User: Which surface of PotA, the ATP-binding protein of bacterial spermidine/putrescine import, does this 64-residue minibinder cover?

Target: MLPRIAGQADAATSSAPTSGIAPRGAIRLESISRVFGGGVVAVDRIDLDIQAGEFFTLLGPSGCGKTTLLRMIAGFETPDAGRILISGREMQSVPPHKRPVNTVFQSYALFPHLSVAENIGFGLRMRGVAKPERLARTEQIMALLQIDAFARRNPAQLSGGQRQRVALARALVNEPEVVLLDEPLSALDAKLRAELQVELMRMQKRLGMTFIFVTHDQHEALVMSDRIAVMEQGRMLQVGPVLDVYEQPRSVFVAEFLGLSNIWKFTPRPGNMAETAIGALSIATPITTQRTAMIRPEKIWLYPEADAPRDRPNMFAGVVREAIYMGASTQYNVALAGGAIVLALDTNNQAAERSWGPGERVVLELKPANIMLIDG

Starting binder: MTYNEVYKLLEEQTDKNSDATAREVVRKIKKDFTKKEFEEILYSAAQKLPQRLINIMFDVLYFE

Modelled complex:
């Protein structure tokens, strides 16, 4: 117990030692490890701070350790080393049902003899919430998740996607300090998935709950999150705000995992130039230890050969090999002299019919400020 | 029996055990806890454990 959180209002003085109380829903992982039989290291000494009220996403390929980490936070898996703190309290001896956490794992169950509404309100009833309030909160969450029409149905009468929404509603209606979501949209069709992404974001902001969202889908992570962590092989490769991780990946793995990219090893040259397989690139960021250059296809400008600007750095003539029309954008695979392929993405925002088919000539511009540098 | 032992025993019933074996384990757990305590365990278990086991737990709690 801290006797004095003595009147300090200015959070900008982050070094103030007088407060030891973590905000409700804050999560701290201190050197968390988990090793399974056969020496399989599922989680390798992870340190992580998640802010109270944050939408935080764990992203990575299957088997990277993200589900194991989520299970340890929920109390269904015991770490081999390290500490887990939720709202400043150590969780090591706290069983799952006593943690301030509700979870929707991929393998969830609904209560078979209870209606949808009764399933959702079960936790409120256990807590002694009076019936009028319980019914009102249950109705509200069902409307948000578009399952209010099914309120009286038995779970056996529901589709997989409908059952998933009921499980999500059940976890959310209690307004826990922390909500853990393990690929919660995976069973849904694309239209419903897009709608629920927006609704989850709105709900999280309105209620101020801390969300930890686990997915292998980079698009979900980019759309929904305040911060993301990219995991591989039980380790955190990069953690940060969505924009920072997407625009400034610190490794080739992170860059490629988050989206299409053009990536070249380079040799430094005078004048802050990078000698690559496609030619010398002028770079705006000072080259120091980095030996890899990256540019996202959407950052590349495309011009008809006749209209290409003159006297700009990083202009390359090429021939379109493929054009993939996606409506709002078109992806081009462009062959440069020497055969190297560059990916470019056009937003289709030009009224002058600036589109190209296979065999047509185009000029690419890679603006120096859009080229990111990666170590190694 | 401790709560952590309960979750371990329940998770052990998710694999190749018969419904009869799982039901006996659930009955032993129920004896150590009040109805309210078992409902809390059931609610948490439903977030992670398989439907078959949750059906058994629900049946033991409310219909036995």
């Amino acid at each position: 117990m801290l006797p004095r959180i003595a009147g300090q209002a200015d959070a900008a003085t982050s070094s103030a030692p007088t407060s030891g109380i973590a905000p409700r829903g804050a999560i701290r992982l201190e050197s968390i490890s988990r090793v399974f039989g056969g020496g399989v290291v599922a989680v390798d000494r992870i340190d992580l701070d998640i802010q109270a009220g944050e939408f935080f996403t764990l992203l990575g390929p299957s088997g990277c350790g993200k589900t194991t980490l989520l299970r340890m936070i929920a109390g269904f898996e015991t770490p081999d080393a390290g500490r887990i703190l939720i709202s400043g309290r150590e969780m090591q001896s706290v069983p799952p049902h006593k943690r301030p956490v509700n979870t929707v794992f991929q393998s969830y169950a609904l209560f078979p003899h209870l209606s949808v509404a009764e399933n959702i309100g079960f936790g409120l009833r256990m807590r002694g919430v009076a019936k009028p309030e319980r019914l009102a909160r249950t109705e509200q969450i069902m409307a948000l998740l578009q399952i209010d029409a099914f309120a009286r149905r038995n779970p056996a009468q529901l589709s997989g996607g409908q059952r998933q929404r009921v499980a999500l509603a059940r976890a959310l209606v209690n307004e826990p300090e922390v909500v853990l979501l393990d690929e919660p949209l995976s069973a849904l069709d694309a239209k419903l998935r897009a709608e629920l992404q927006v609704e989850l974001m709105r709900m999280q902001k309105r209620l101020g709950m801390t969300f930890i969202f686990v997915t292998h889908d980079q698009h979900e992570a980019l759309v929904m999150s305040d911060r993301i962590a990219v995991m591989e092989q039980g380790r955190m490769l990069q953690v940060g705000p969505v924009l920072d991780v997407y625009e400034q990946p610190r490794s080739v793995f992170v860059a490629e995992f988050l989206g299409l990219s053009n990536i070249w090893k380079f040799t430094p040259r005078p004048g802050n130039m990078a000698e690559t397989a496609i030619g010398a690139l002028s770079i705006a960021t000072p080259i120091t230890t980095q030996r890899t250059a990256m540019i996202r296809p959407e950052k590349i400008w495309l011009y008809p050969e006749a209209d290409a600007p003159r006297d700009r750095p990083n202009m390359f003539a090429g021939v379109v090999r493929e054009a993939i029309y996606m409506g709002a954008s078109t992806q081009y695979n462009v062959a440069l002299a020497g055969g190297a392929i560059v990916l470019a993405l056009d937003t289709n925002n030009q009224a002058a019919e600036r589109s190209w088919g296979p065999g047509e000539r185009v000029v690419l511009e890679l603006k120096p400020a859009n080229i990111m540098l990666i170590d190694g | 029996m401790t709560y952590n032992e309960v979750y371990k025993l329940l998770e052990e019933q998710t694999d190749k055990n018969s419904d009869a074996t799982a039901r006996e384990v659930v009955r032993k757990i129920k004896k150590d806890f009040t109805k309210k305590e078992f409902e809390e365990i059931l609610y948490s278990a439903a977030q992670k454990l398989p439907q078959r086991l949750i059906n058994i737990m629900f049946d033991v709690l409310y219909f036995e």

Expert: It covers a patch of target loops, helices and strand that includes the aromatic Phe76, Phe105, Phe111 and Phe122 and the basic Arg71, Lys98, Arg125 and Arg170. The binder lays helix 3 across it, flanked by helices 1 and 4. All structures and outcomes here come from computation rather than experiment.

User: With the starting design as the baseline, what does I54A do?

Expert: It ranks far lower. Ile54, in binder helix 4, rests against target Ala109 and Phe111, whereas alanine hardly reaches Ala109. Binder Glu39, Glu40 and Tyr43 also lose contacts, suggesting that this hydrophobic support helps seat helix 3.

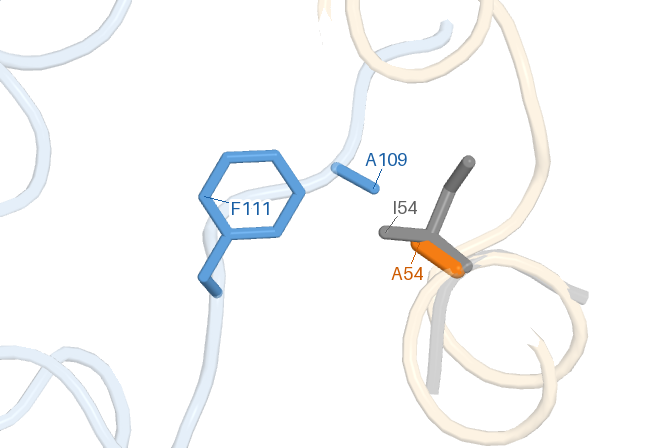
I54A is shown with the old side chain gray, the new one orange, and target Ala109 and Phe111 blue. Here and below, any dashes link polar atoms that lie close in one sampled model; only those that persist from model to model count as bonds in the text.

User: What about F58V, a turn along that helix?

Expert: It is computed to be favorable and becomes the baseline. Phenylalanine spans target Phe111 through Leu114, while valine keeps only His113, which binder Tyr62 now also meets. Binder Gln47 loses a backbone hydrogen bond, but the smaller residue may let helix 4 settle more comfortably.

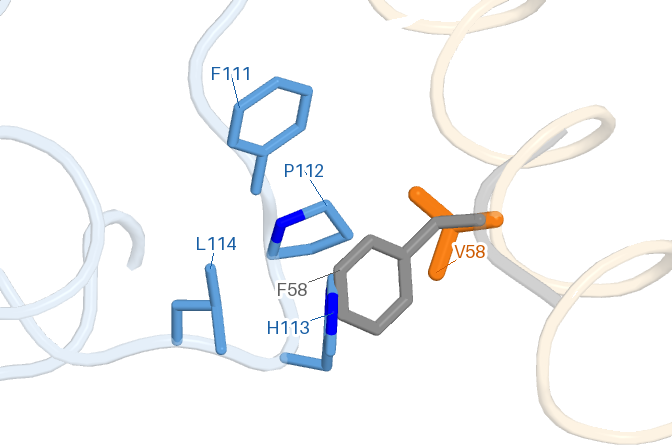
F58V is shown beside target Phe111, Pro112, His113 and Leu114.

User: And V58W?

Expert: This candidate ranks lower. Tryptophan reaches beyond target His113 to Phe111, Leu114 and Phe122, but binder Tyr62 leaves His113 and binder Glu39 loses its salt bridge to target Arg125. The bulk seems to cost its neighbors their contacts.

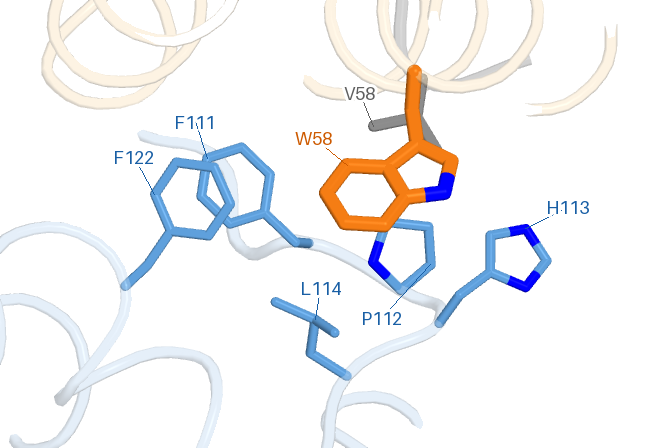
V58W is shown with target Phe111, His113, Leu114 and Phe122.

User: How does Y62V fare?

Expert: It is predicted to be deleterious. Either residue at this helix 4 position touches target His113, but with valine, binder Phe63 no longer does. Tyrosine may help organize this end of the helix.

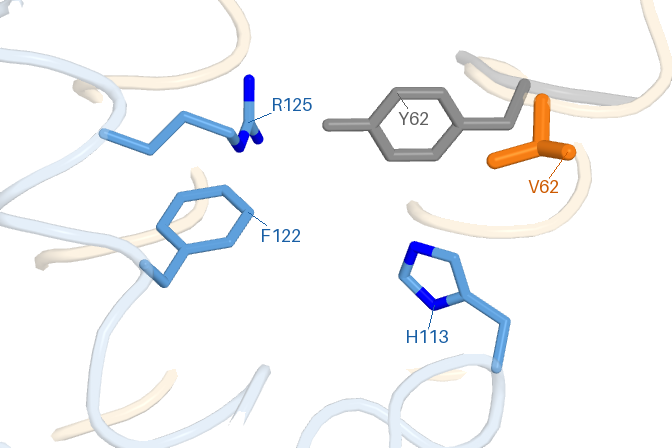
Y62V is shown near target His113, Phe122 and Arg125.

User: What does K48R do in helix 3?

Expert: It ranks higher and is carried forward. Like lysine, arginine lies against target Arg71, Phe76 and Phe105, with its positive charge close to that of Arg71. The unchanged contacts do not explain the gain.

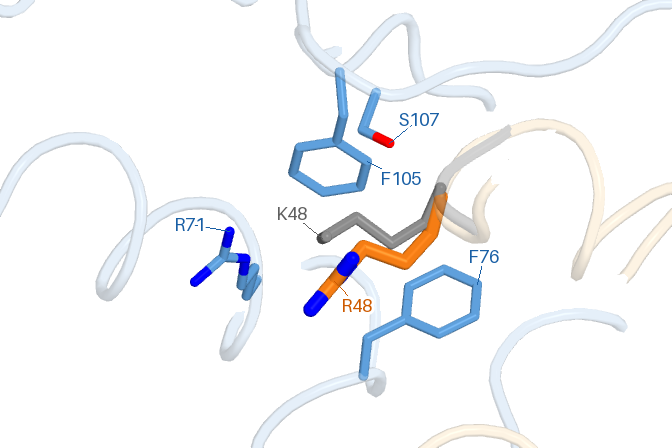
K48R is shown among target Arg71, Phe76, Phe105 and Ser107.

User: What about V58W on this baseline?

Expert: It is expected to be a weaker binder here too. Valine touches target Pro112 and His113, while tryptophan trades Pro112 for Phe111, Leu114 and Phe122. Binder Tyr43, Ser44 and Gln47 lose packing, again suggesting that bulk here disturbs helix 3.

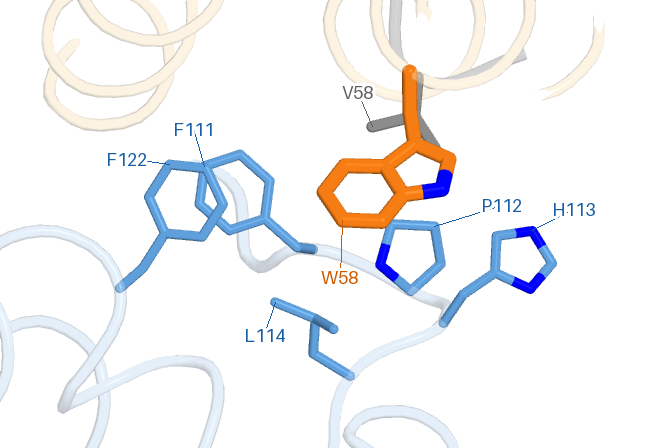
V58W is shown against target Phe111 through Leu114 and Phe122.

User: And E11N, in helix 1?

Expert: It is predicted to be neutral, so Glu11 stays. Glutamate only grazes target Phe76, while asparagine hydrogen-bonds to its backbone. That bond may merely replace one to water.

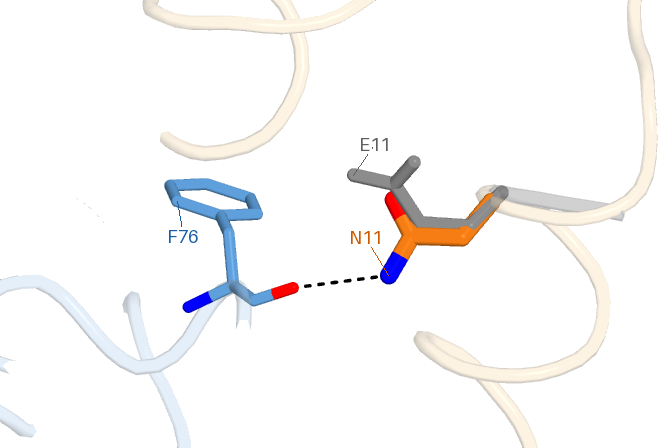
E11N is shown next to target Phe76.

User: What happens with R48A+L49Y?

Expert: The pair is predicted to be beneficial and becomes the baseline. Binder Ala48 keeps target Phe76 and Phe105 without putting a positive charge beside target Arg71, which now forms a salt bridge with binder Glu11. In the following binder loop, Leu49 only skims target Ser107 through Ala109, whereas Tyr49 leans on Phe76 and makes a backbone hydrogen bond with Ser107. Charge relief and aromatic packing may both help, but neither substitution can be credited alone.

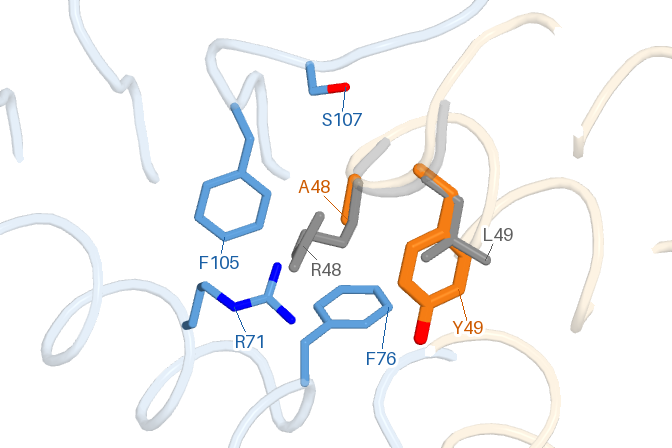
R48A+L49Y is shown with target Arg71, Phe76, Phe105 and Ser107.

User: How does F63Y compare?

Expert: It ranks about the same and is not kept. Phe63, near the binder's C-terminus, rests on target His113, which tyrosine scarcely reaches. That contact appears to matter little.

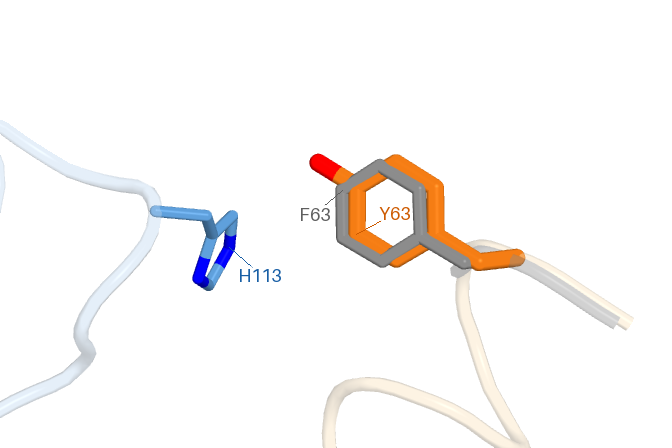
F63Y is shown beside target His113.

User: What about A46Q+V58H?

Expert: It is computed to be strongly unfavorable. Ala46, in binder helix 3, sits against target Phe111 and shares a backbone hydrogen bond with target Ala109. Glutamine keeps both and adds a hydrogen bond to target Arg170, while binder His58 reaches Phe111 as well as His113. Binder Tyr43 and Tyr62 lose packing, so crowding is plausible, though either substitution could be responsible.

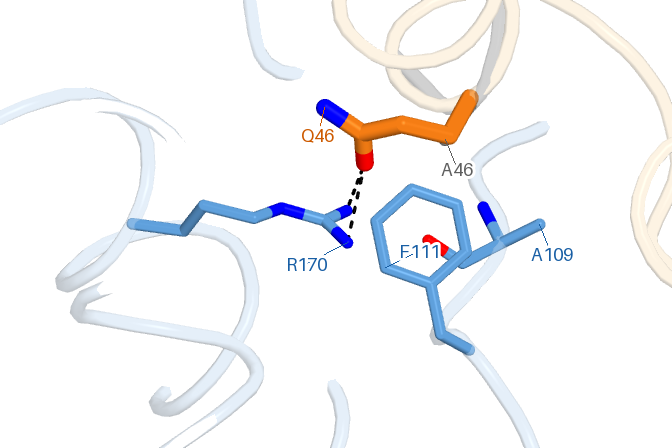
A46Q is shown with target Ala109, Phe111 and Arg170.

User: And A46E+V58K?

Expert: This candidate ranks far lower. Its placement on the target is too uncertain to describe new contacts. Putting larger, charged groups where small nonpolar ones meet target Phe111 and His113 is probably costly, but their effects cannot be separated.

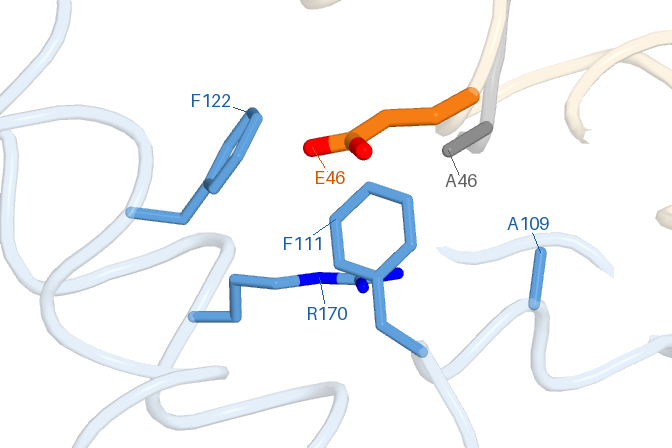
A46E is shown near target Ala109, Phe111, Phe122 and Arg170.

User: What does L42M do?

Expert: It is predicted to be neutral, leaving the baseline unchanged. Both side chains reach from helix 3 to target Phe111, so similar size and hydrophobicity seem sufficient.

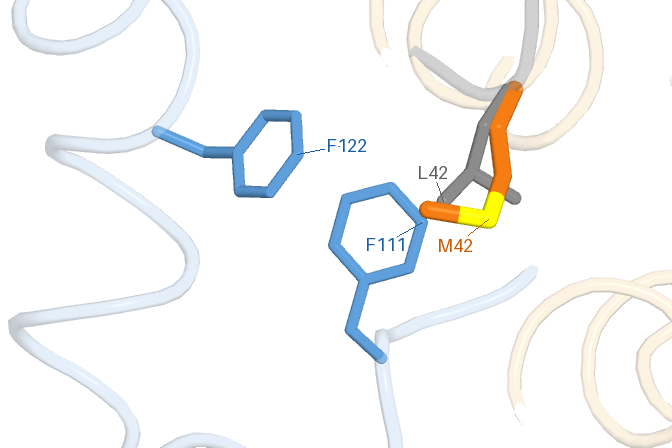
L42M is shown beside target Phe111 and Phe122.

User: And I41L, next door?

Expert: It ranks level with the baseline and is not adopted. Leucine settles against target His97, which isoleucine only brushes, but binder Tyr3, Glu40 and Ser44 lose contacts, perhaps offsetting the gain.

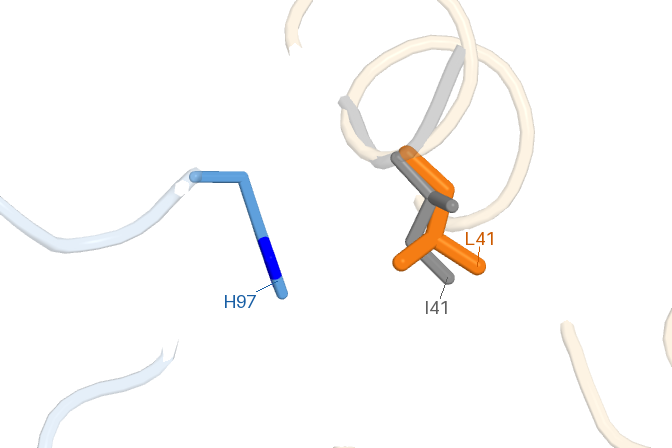
I41L is shown next to target His97.

User: How does E11L fare?

Expert: It is computed to make little difference, so glutamate remains. Leucine gives up the salt bridge to target Arg71 and hardly meets Arg71 or Glu77, suggesting that the bridge is dispensable.

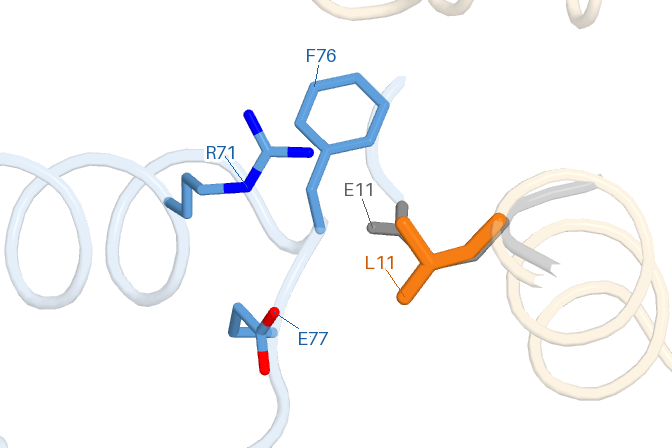
E11L is shown with target Arg71, Phe76 and Glu77.

User: What about F63M?

Expert: It is predicted to be neutral and is set aside. Methionine largely loses the ring's contact with target His113, and binder Tyr49 loses its backbone bond to target Ser107, both without evident cost.

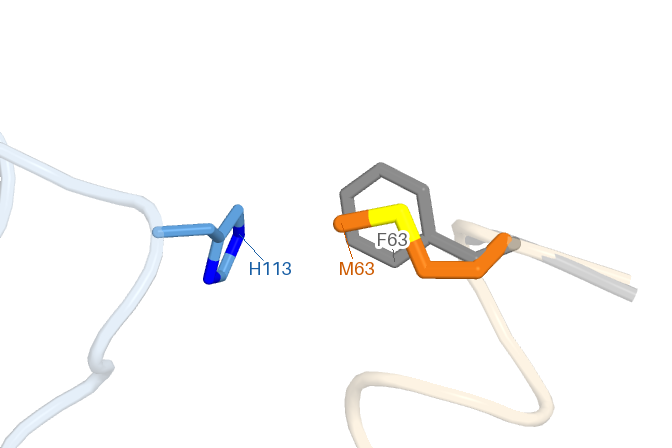
F63M is shown near target His113.

User: What happens with E39D+A48V?

Expert: It ranks about the same, and the baseline holds. In helix 3, the shorter Asp39 keeps target Phe122 and adds Met126 but loses the salt bridge to Arg125. A bridge from binder Glu40 to target Lys98 may compensate. Binder Val48 touches target Phe76 and Phe105, as alanine does.

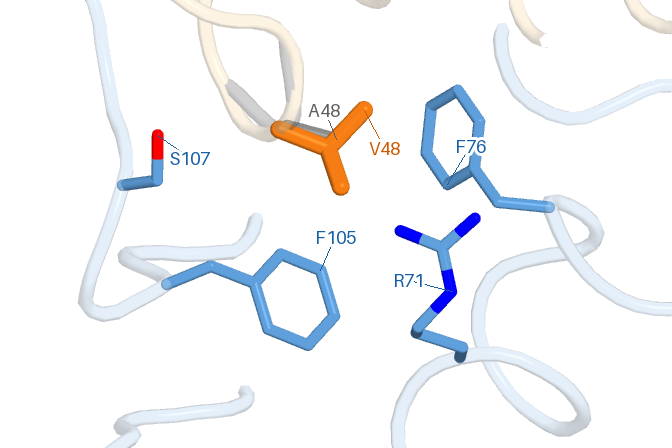
A48V is shown among target Arg71, Phe76, Phe105 and Ser107.

User: And E11K+N55D?

Expert: This pair is predicted to be neutral and is not retained. Reversing the charge at binder position 11 switches its salt bridge from target Arg71 to Glu77, while bringing it near the like-charged target Arg34. Position 55, in helix 4, only grazes target Pro112 either way.

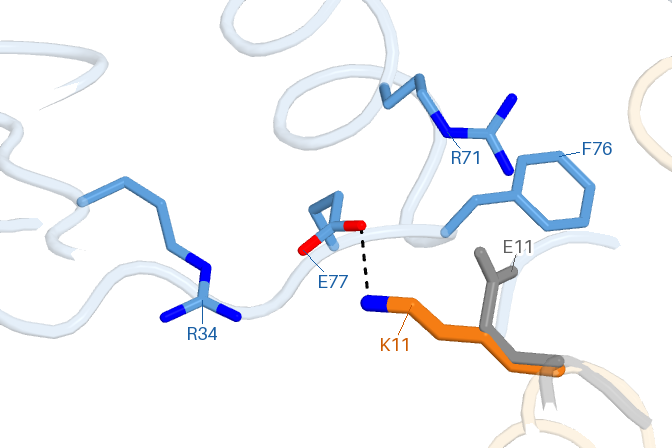
E11K is shown with target Arg34, Arg71, Phe76 and Glu77.

User: Which design ranks highest overall?

Expert: The one carrying F58V+K48A+L49Y relative to the start. It is expected to be a far stronger binder than the starting design, and its interface is confidently predicted.

Final binder: MTYNEVYKLLEEQTDKNSDATAREVVRKIKKDFTKKEFEEILYSAAQAYPQRLINIMVDVLYFE

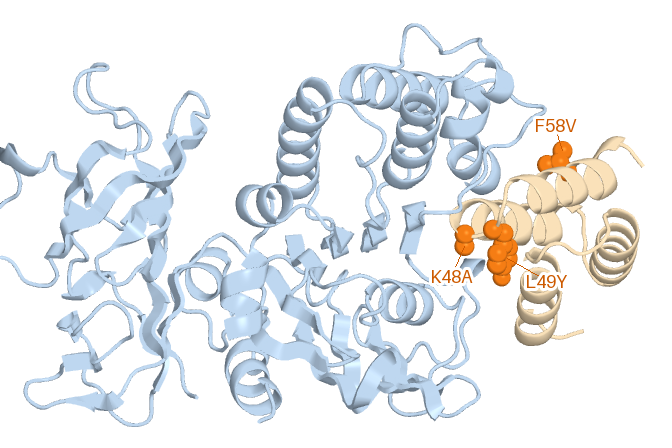
The final complex is shown with the target pale blue, the binder pale orange, and the side chains of F58V+K48A+L49Y as orange spheres.

User: What does this target want from a binder?

Expert: The predictions favor an interface centered on helix 3. Binder Tyr43 lies against target Phe122 and Met126 and hydrogen-bonds to Asn102 and Asn174, while binder Gln47 bonds to the target strand. Binder Tyr3 and Tyr7 cover the area around target His97. None of these is substituted, so their importance is inferred from contacts alone.

Around target Phe111 and His113, the predictions favor hydrophobic binder residues of fitting size: isoleucine at 54, leucine or methionine at 42, alanine at 46 and valine at 58, with tyrosine at 62. Near target Phe76, they favor a small nonpolar residue at 48 together with tyrosine at 49. Binder positions 11, 41 and 63 tolerate the alternatives tried.

They disfavor shrinking binder Ile54 or Tyr62, placing a large aromatic at 58, or putting larger polar or charged residues at 46 and 58 together.